The site on thioredoxin domain-containing protein 17 from Atta poses a mixed chemical problem. Near the end of the chain, leucine, methionine and valine side chains lie among many aspartates and glutamates, so a partner that covers the greasy surface also comes close to charges that are costly to strip of water.

Target sequence: MVPSIERRYVQGYEKFLEITNLGSPEQPNYVLFTGTKLPDTGKSWCSDCVEAEPFIETGFADAPQGTILLTVEVGNRAFWKDPNCPFRTNRCTRLKVLPTLVKWRTEKRLEGDQLLNSDLIEMLLSDVDAD

Starting design, a 70-residue helical minibinder: EIDFSGLSRREIKRIINKLFWILLEFIKRPEDEESQKLIRAMRDLMKSKSISEKEVRDIVVALHKYKASQ

Predicted complex (target, then binder):
Amino acid sequence: MVPSIERRYVQGYEKFLEITNLGSPEQPNYVLFTGTKLPDTGKSWCSDCVEAEPFIETGFADAPQGTILLTVEVGNRAFWKDPNCPFRTNRCTRLKVLPTLVKWRTEKRLEGDQLLNSDLIEMLLSDVDAD
Amino acid sequence: EIDFSGLSRREIKRIINKLFWILLEFIKRPEDEESQKLIRAMRDLMKSKSISEKEVRDIVVALHKYKASQ
Repeated sequence: MVPSIERRYVQGYEKFLEITNLGSPEQPNYVLFTGTKLPDTGKSWCSDCVEAEPFIETGFADAPQGTILLTVEVGNRAFWKDPNCPFRTNRCTRLKVLPTLVKWRTEKRLEGDQLLNSDLIEMLLSDVDAD
Repeated sequence: EIDFSGLSRREIKRIINKLFWILLEFIKRPEDEESQKLIRAMRDLMKSKSISEKEVRDIVVALHKYKASQ
């Protein structure tokens, strides 16, 4: 199967800032914030993030060619649970829950178990302005 | 009130998309049964290849009915 989108992955807040810096030439279209994968299992410590993975994958299967999805692993559980976690306090991310999928540089986002809803994911990925 | 006369399908889809995201702000608990039914109805209308003015008006009516039920 030929992939229809470009997938990018970063770990941690500093790398997230670098790749999304306004001076960067290729901004992502969507950003998925998720719990960091554990080395021994290859799966996120965040069970809600793991549960949402197939719904997100299905949603992006029909995304337009050239769509850029950036997956950001926010850190380990302790880092995320800190109320001063920079992903929670940063005005651009202002995360409350994992997983969170953002249509980057818009106010449109889906959080938590909204990402178990194929209808909501399809609506977020709607390309009404491109046509 | 939205005026649908002379609108292309793309323009109608833009209106529906704006209404959807406004609706989602009103639905604090999108997981409940009434919210799910309304969300699915709007998604189905957005997927329709021949969105009509009646279908858009039906969503506005459904939104008003949903809001009244809260």

At the outset, the binder meets the target mainly through helices 1 and 2. All structures and binding effects here are computed rather than measured, and may be mistaken. Each round alters the working design, the best so far, and is compared with it.

## Round 1: Phe20Asn

Phe20Asn, in helix 1, is predicted to bind worse. The phenylalanine ring rests against the target's Leu120 and Met123, and the variant has no reliable placement on the target. A small polar amide probably covers these nonpolar side chains poorly. Phe20 stays.

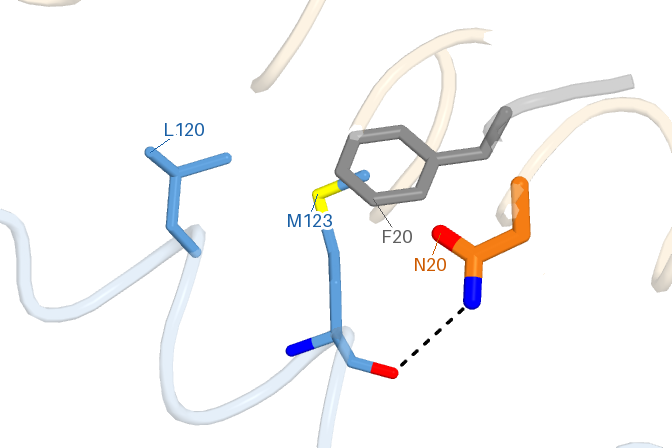
Phe20Asn beside target Leu120 and Met123, with the old side chain gray, the new one orange and target residues blue. Each close-up shows one of several predicted models, with close polar atoms joined by dashes; the text counts only contacts that most of the models share.

## Round 2: Arg10Tyr/Arg43Trp

With Arg10Tyr/Arg43Trp, the design ranks lower. Arg10 in helix 1 only grazes target Asp131, whereas Arg43 in helix 2 lies against Met123 and forms salt bridges with Asp119 and Glu122. The variant's pose is uncertain. Losing those bridges is a plausible cause, though the two changes cannot be separated. Both are dropped.

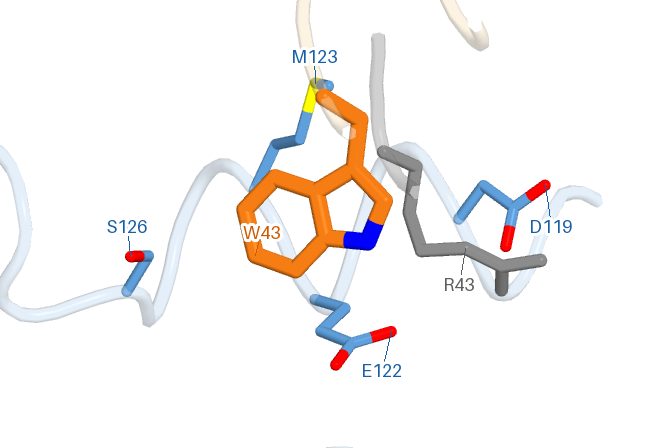
Arg43Trp with target Asp119, Glu122, Met123 and Ser126.

## Round 3: Ile39Glu

Ile39Glu makes the design far less likely to bind, by the model. This helix 2 isoleucine sits against target Asp119 and Leu120. No dependable pose emerges for the variant, but a carboxylate here would presumably repel the aspartate and offer the leucine little. Ile39 is kept.

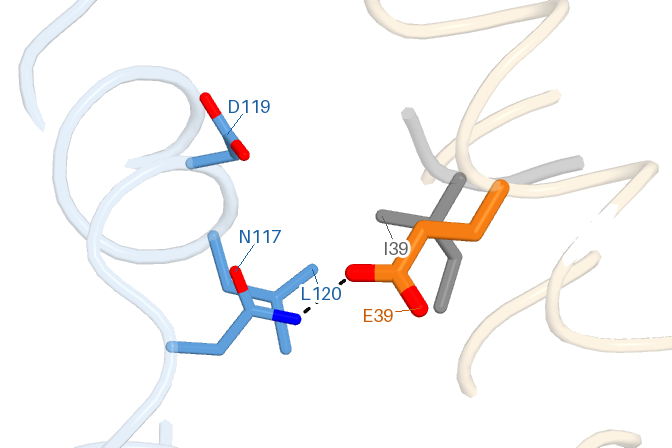
Ile39Glu with target Asn117, Asp119 and Leu120.

## Round 4: Phe26Leu

Phe26Leu, in helix 1, ranks far higher and enters the working design. Neither side chain makes lasting contact with the target. Elsewhere, binder Asn17 gains a hydrogen bond to target Ser126, and binder Arg40 settles against target Asp119. The smaller residue may adjust how the binder's helices fit together, but the contacts do not explain so large a gain.

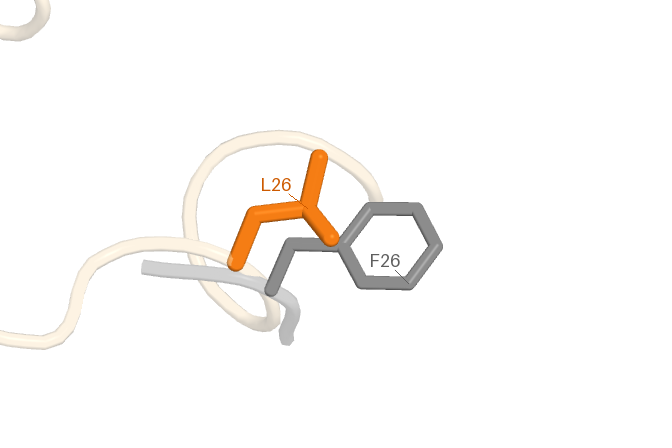
Phe26Leu, with no target residue near enough to draw.

## Round 5: Met42Asn

Met42Asn is predicted to bind far worse and is discarded. The helix 2 methionine only brushes target Met123, yet the variant cannot be placed with confidence. So light a contact hardly accounts for the loss. Asparagine, polar and poorly suited to helices, may unsettle the binder itself.

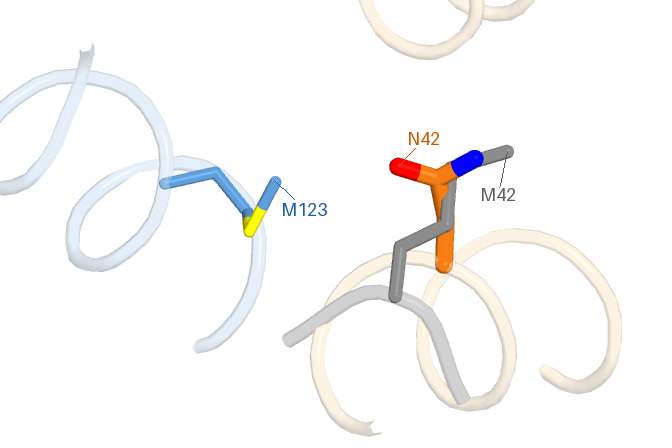
Met42Asn with target Met123.

## Round 6: Phe20Ile/Gln36Glu

The pair Phe20Ile/Gln36Glu ranks far lower. Ile20 keeps phenylalanine's contact with target Met123 but misses Leu120, and Glu36 in helix 2 lacks glutamine's hydrogen bond to target Asn117. The binder shifts, and its Asn17, Trp21 and Arg40 lose contacts with target Ser126, Leu110 and Asp119, respectively. Reduced nonpolar coverage, an added acid near an acidic surface, or both could be responsible. Neither change is kept.

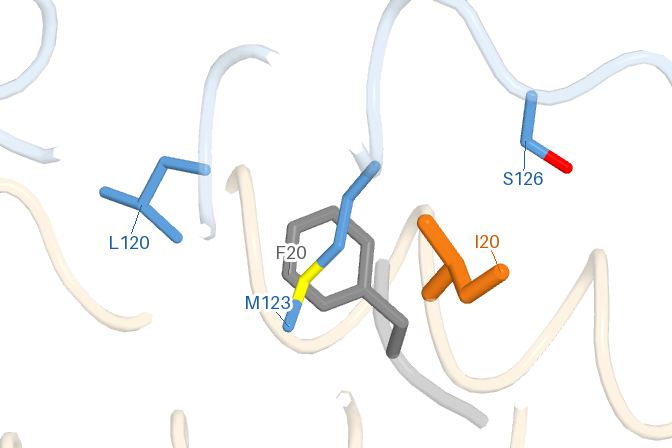
Phe20Ile with target Leu120, Met123 and Ser126.

## Round 7: Arg40Glu/Arg43Leu

Arg40Glu/Arg43Leu is far less likely to bind, by the model. Both helix 2 arginines pair with target Asp119, and Arg43 also with Glu122. Leu43 still fits against target Asp119, Leu120 and Met123, but Glu40 finds no stable partner, and hydrogen bonds from binder Asn17 and Gln36 disappear. A new bridge from binder Lys47 to Asp119 apparently cannot replace the lost charge pairs. The arginines stay.

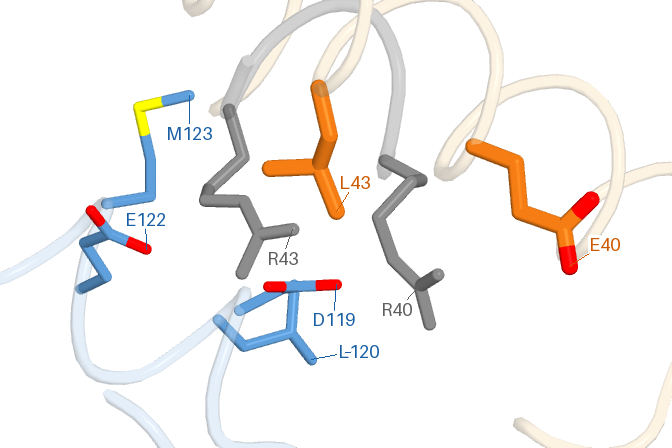
Arg40Glu/Arg43Leu with target Asp119, Leu120, Glu122 and Met123.

## Round 8: Lys13Arg

After Lys13Arg, in helix 1, the design ranks far lower. Lysine makes only glancing contact with target Val128, and arginine preserves the charge, yet the variant has no well-defined pose. The contacts leave this result unexplained. Lys13 remains.

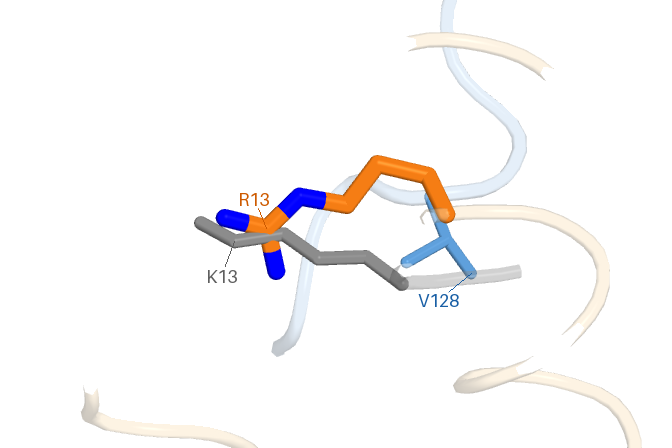
Lys13Arg, laid onto the earlier design's pose, with target Val128.

## Round 9: Asn17Leu

Asn17Leu is predicted to bind better and is carried forward. The helix 1 asparagine hydrogen-bonds to target Lys108 and Ser126 and touches Val128. Leucine gives these up and simply leans on Ser126, while binder Arg10 and Lys13 close in on Val128. Exposed hydrogen bonds often earn little because water competes for them, so closer packing along the helix may outweigh their loss.

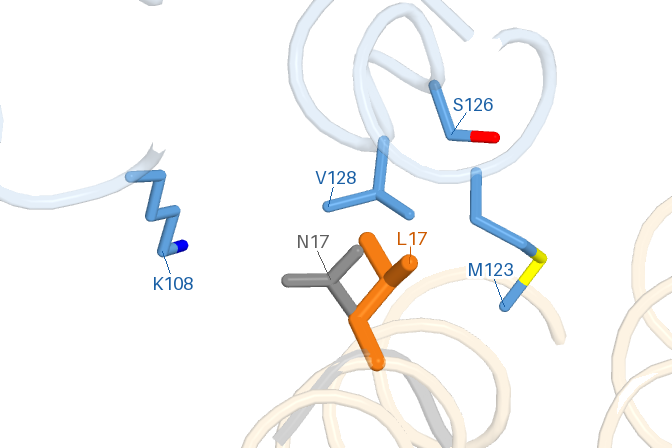
Asn17Leu with target Lys108, Met123, Ser126 and Val128.

## Round 10: Val61Asp

Val61Asp ranks about the same. Neither residue at this helix 3 position holds a contact with the target, which may be why the added acid is tolerated. Binder Arg10 picks up contact with target Asp129 to no evident benefit, and the working design keeps valine.

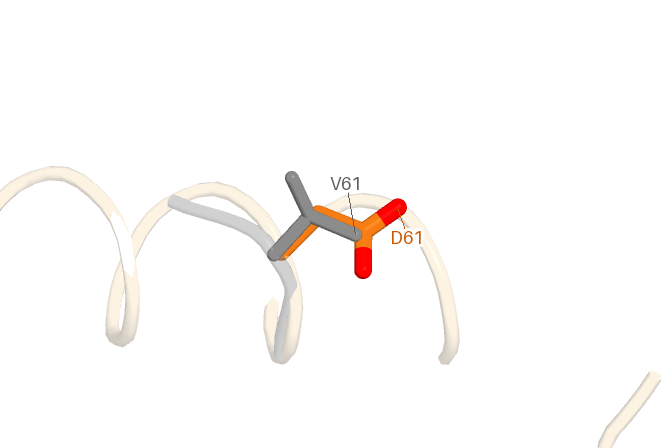
Val61Asp, with no target residue close enough to show.

## Round 11: Lys47Asp

By the model, Lys47Asp leaves the design less likely to bind. The helix 2 lysine is in marginal contact with target Glu122, and aspartate puts a like charge beside that glutamate. Binder Arg10 and Lys13 also release target Val128, while binder Leu17 and Trp21 engage Asp127. Giving up a positive charge near an acid is the likely cost. Lys47 stays.

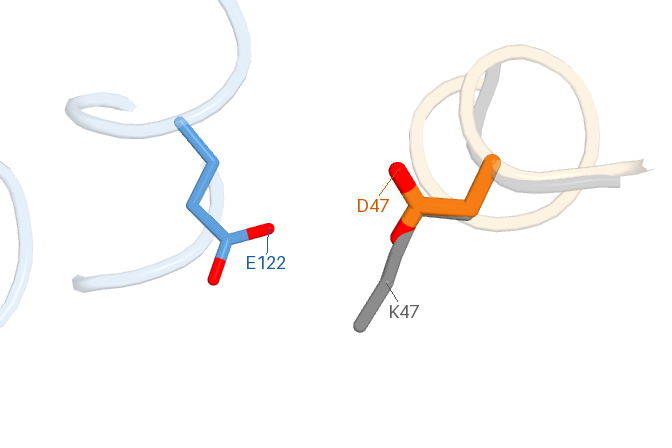
Lys47Asp with target Glu122.

## Round 12: Leu17Glu

Leu17Glu ranks lower and is not adopted. Glutamate trades leucine's contact with target Ser126 for a salt bridge to Lys108, while packing is lost between binder Arg10 and target Val128 and between binder Arg40 and target Asp119. Asparagine and glutamate both reach Lys108 and both trail leucine, suggesting that a polar link here is worth less than the packing that accompanies leucine.

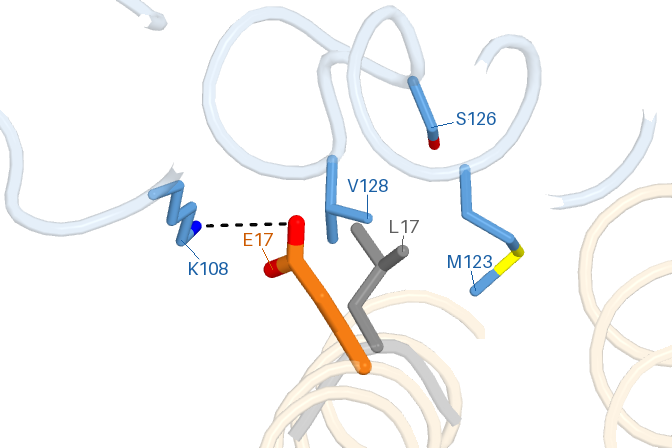
Leu17Glu with target Lys108, Met123, Ser126 and Val128.

## Round 13: Lys47Leu

Lys47Leu is predicted to bind worse. Leucine makes fuller contact with target Glu122 than lysine does, but helix 1 again trades Val128 for Asp127 on the target, and binder Leu17 leaves Ser126. Since acidic and neutral replacements both fall short, the positive charge itself probably matters. Lysine is retained.

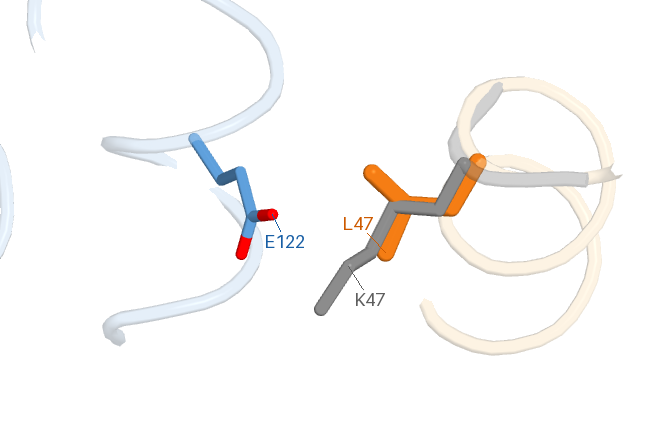
Lys47Leu with target Glu122.

## Round 14: Arg10Lys/Met42Phe

Together, Arg10Lys/Met42Phe rank lower and are set aside. Lys10 lies against target Val128 as arginine does, and Phe42, like methionine, only skims target Met123. These similar contacts reveal neither the cause of the drop nor which change is responsible.

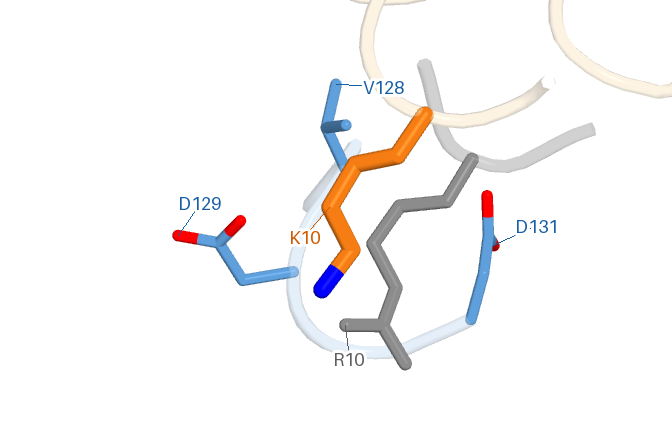
Arg10Lys with target Val128, Asp129 and Asp131.

## Round 15: Arg40Met

With Arg40Met, the design is predicted to bind far worse. Arginine lies along target Asp119 and forms a salt bridge with it, whereas methionine scarcely reaches it. Helix 1 also loses target Ser126 and Val128 while gaining Asp127. Methionine is long and flexible but uncharged, so this single change points to the charge pair as the important feature. Arg40 stays.

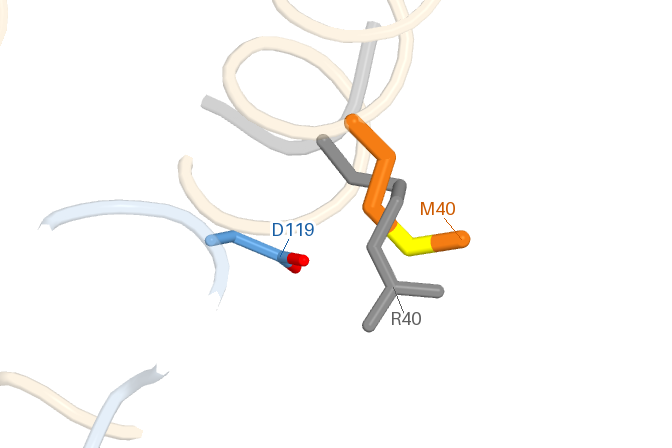
Arg40Met with target Asp119.

## Round 16: Ala41Arg

Ala41Arg is about as likely to bind as the working design, by the model, and is not kept. Neither side chain at this helix 2 position engages the target steadily. Binder Arg10 and Lys13 gain polar links to target Asp129 and Ala130, while packing against Asp119 passes from binder Arg40 to Ile39. Extra positive charge seems to add little without a partner.

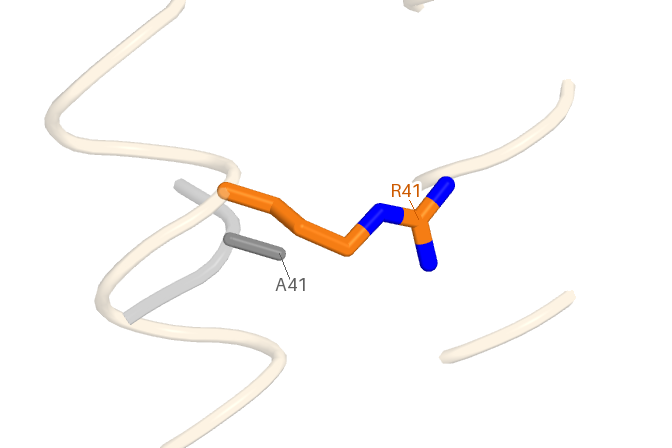
Ala41Arg, with no target residue within drawing range.

## Round 17: Lys13Tyr

Lys13Tyr ranks far lower, so lysine remains. In the working design Lys13 rests on target Val128, and the tyrosine variant yields no trustworthy pose. Arginine also fares badly here, which suggests that lysine's slim shape may matter and that charge alone is insufficient.

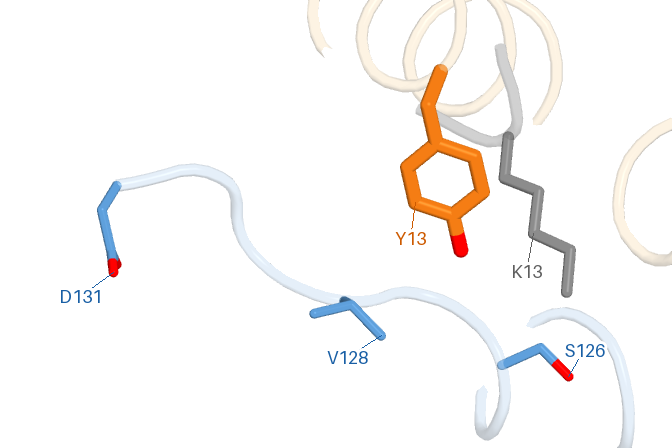
Lys13Tyr with target Ser126, Val128 and Asp131.

## Round 18: Glu31Pro/His64Asn

Glu31Pro/His64Asn is predicted to bind better and becomes the working design. Glu31, in the loop after helix 1, has no persistent target contact, and proline just grazes target Asn117. Position 64 in helix 3 has none before or after. Binder Arg29 and Arg10 gain salt bridges to target Glu111 and Asp129, respectively, and binder Lys13 hydrogen-bonds to the backbone of target Ala130, while Leu17 loses target Ser126. Proline may stiffen the loop while removing an unfavorable acid, but neither change is tested alone.

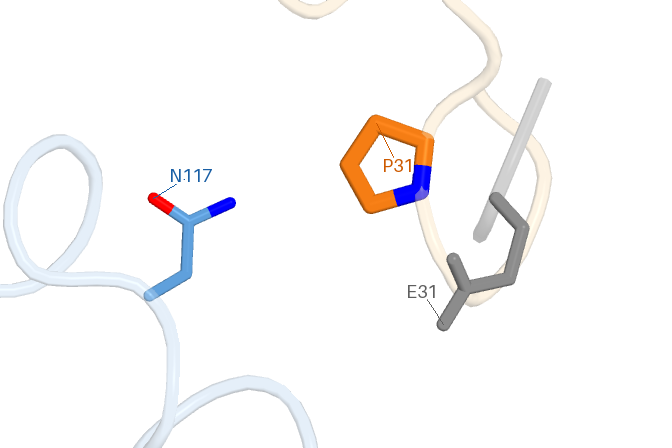
Glu31Pro with target Asn117.

## What this target wants

The best design overall comes from round 18. It carries Asn17Leu/Phe26Leu/Glu31Pro/His64Asn, ranks far higher than the start and has a confidently predicted interface.

Final sequence: EIDFSGLSRREIKRIILKLFWILLELIKRPPDEESQKLIRAMRDLMKSKSISEKEVRDIVVALNKYKASQ

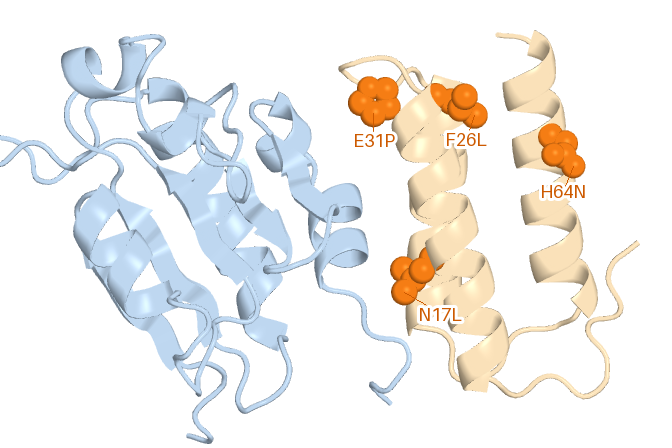
The whole final complex, with the target pale blue, the binder pale orange and side chains that differ from the start as orange spheres.

The predictions favor a nonpolar center bordered by positive charges. Binder Phe20, Leu24, Ile39, Met42 and Met46 cover target Leu120 and Met123, while Trp21 lies against target Lys108 and Leu124. Beside them, binder Arg40, Arg43 and Lys47 pair with the acidic patch of Asp119 and Glu122, and Gln36 hydrogen-bonds to target Asn117 and Asp119. At one edge, binder Arg10 and Lys13 hold the target's tail from Val128 to Ala130. At the other, binder Arg29 meets Glu111 and Asp113.

The predictions also favor leucine at binder positions 17 and 26, and Pro31 together with Asn64, although none is a main contact in the final complex. They disfavor polar replacements at 20, 39 and 42, loss of positive charge facing Asp119 and Glu122, and bulkier substitutes for Lys13. A new salt bridge or an added positive charge is not enough by itself to improve predicted binding.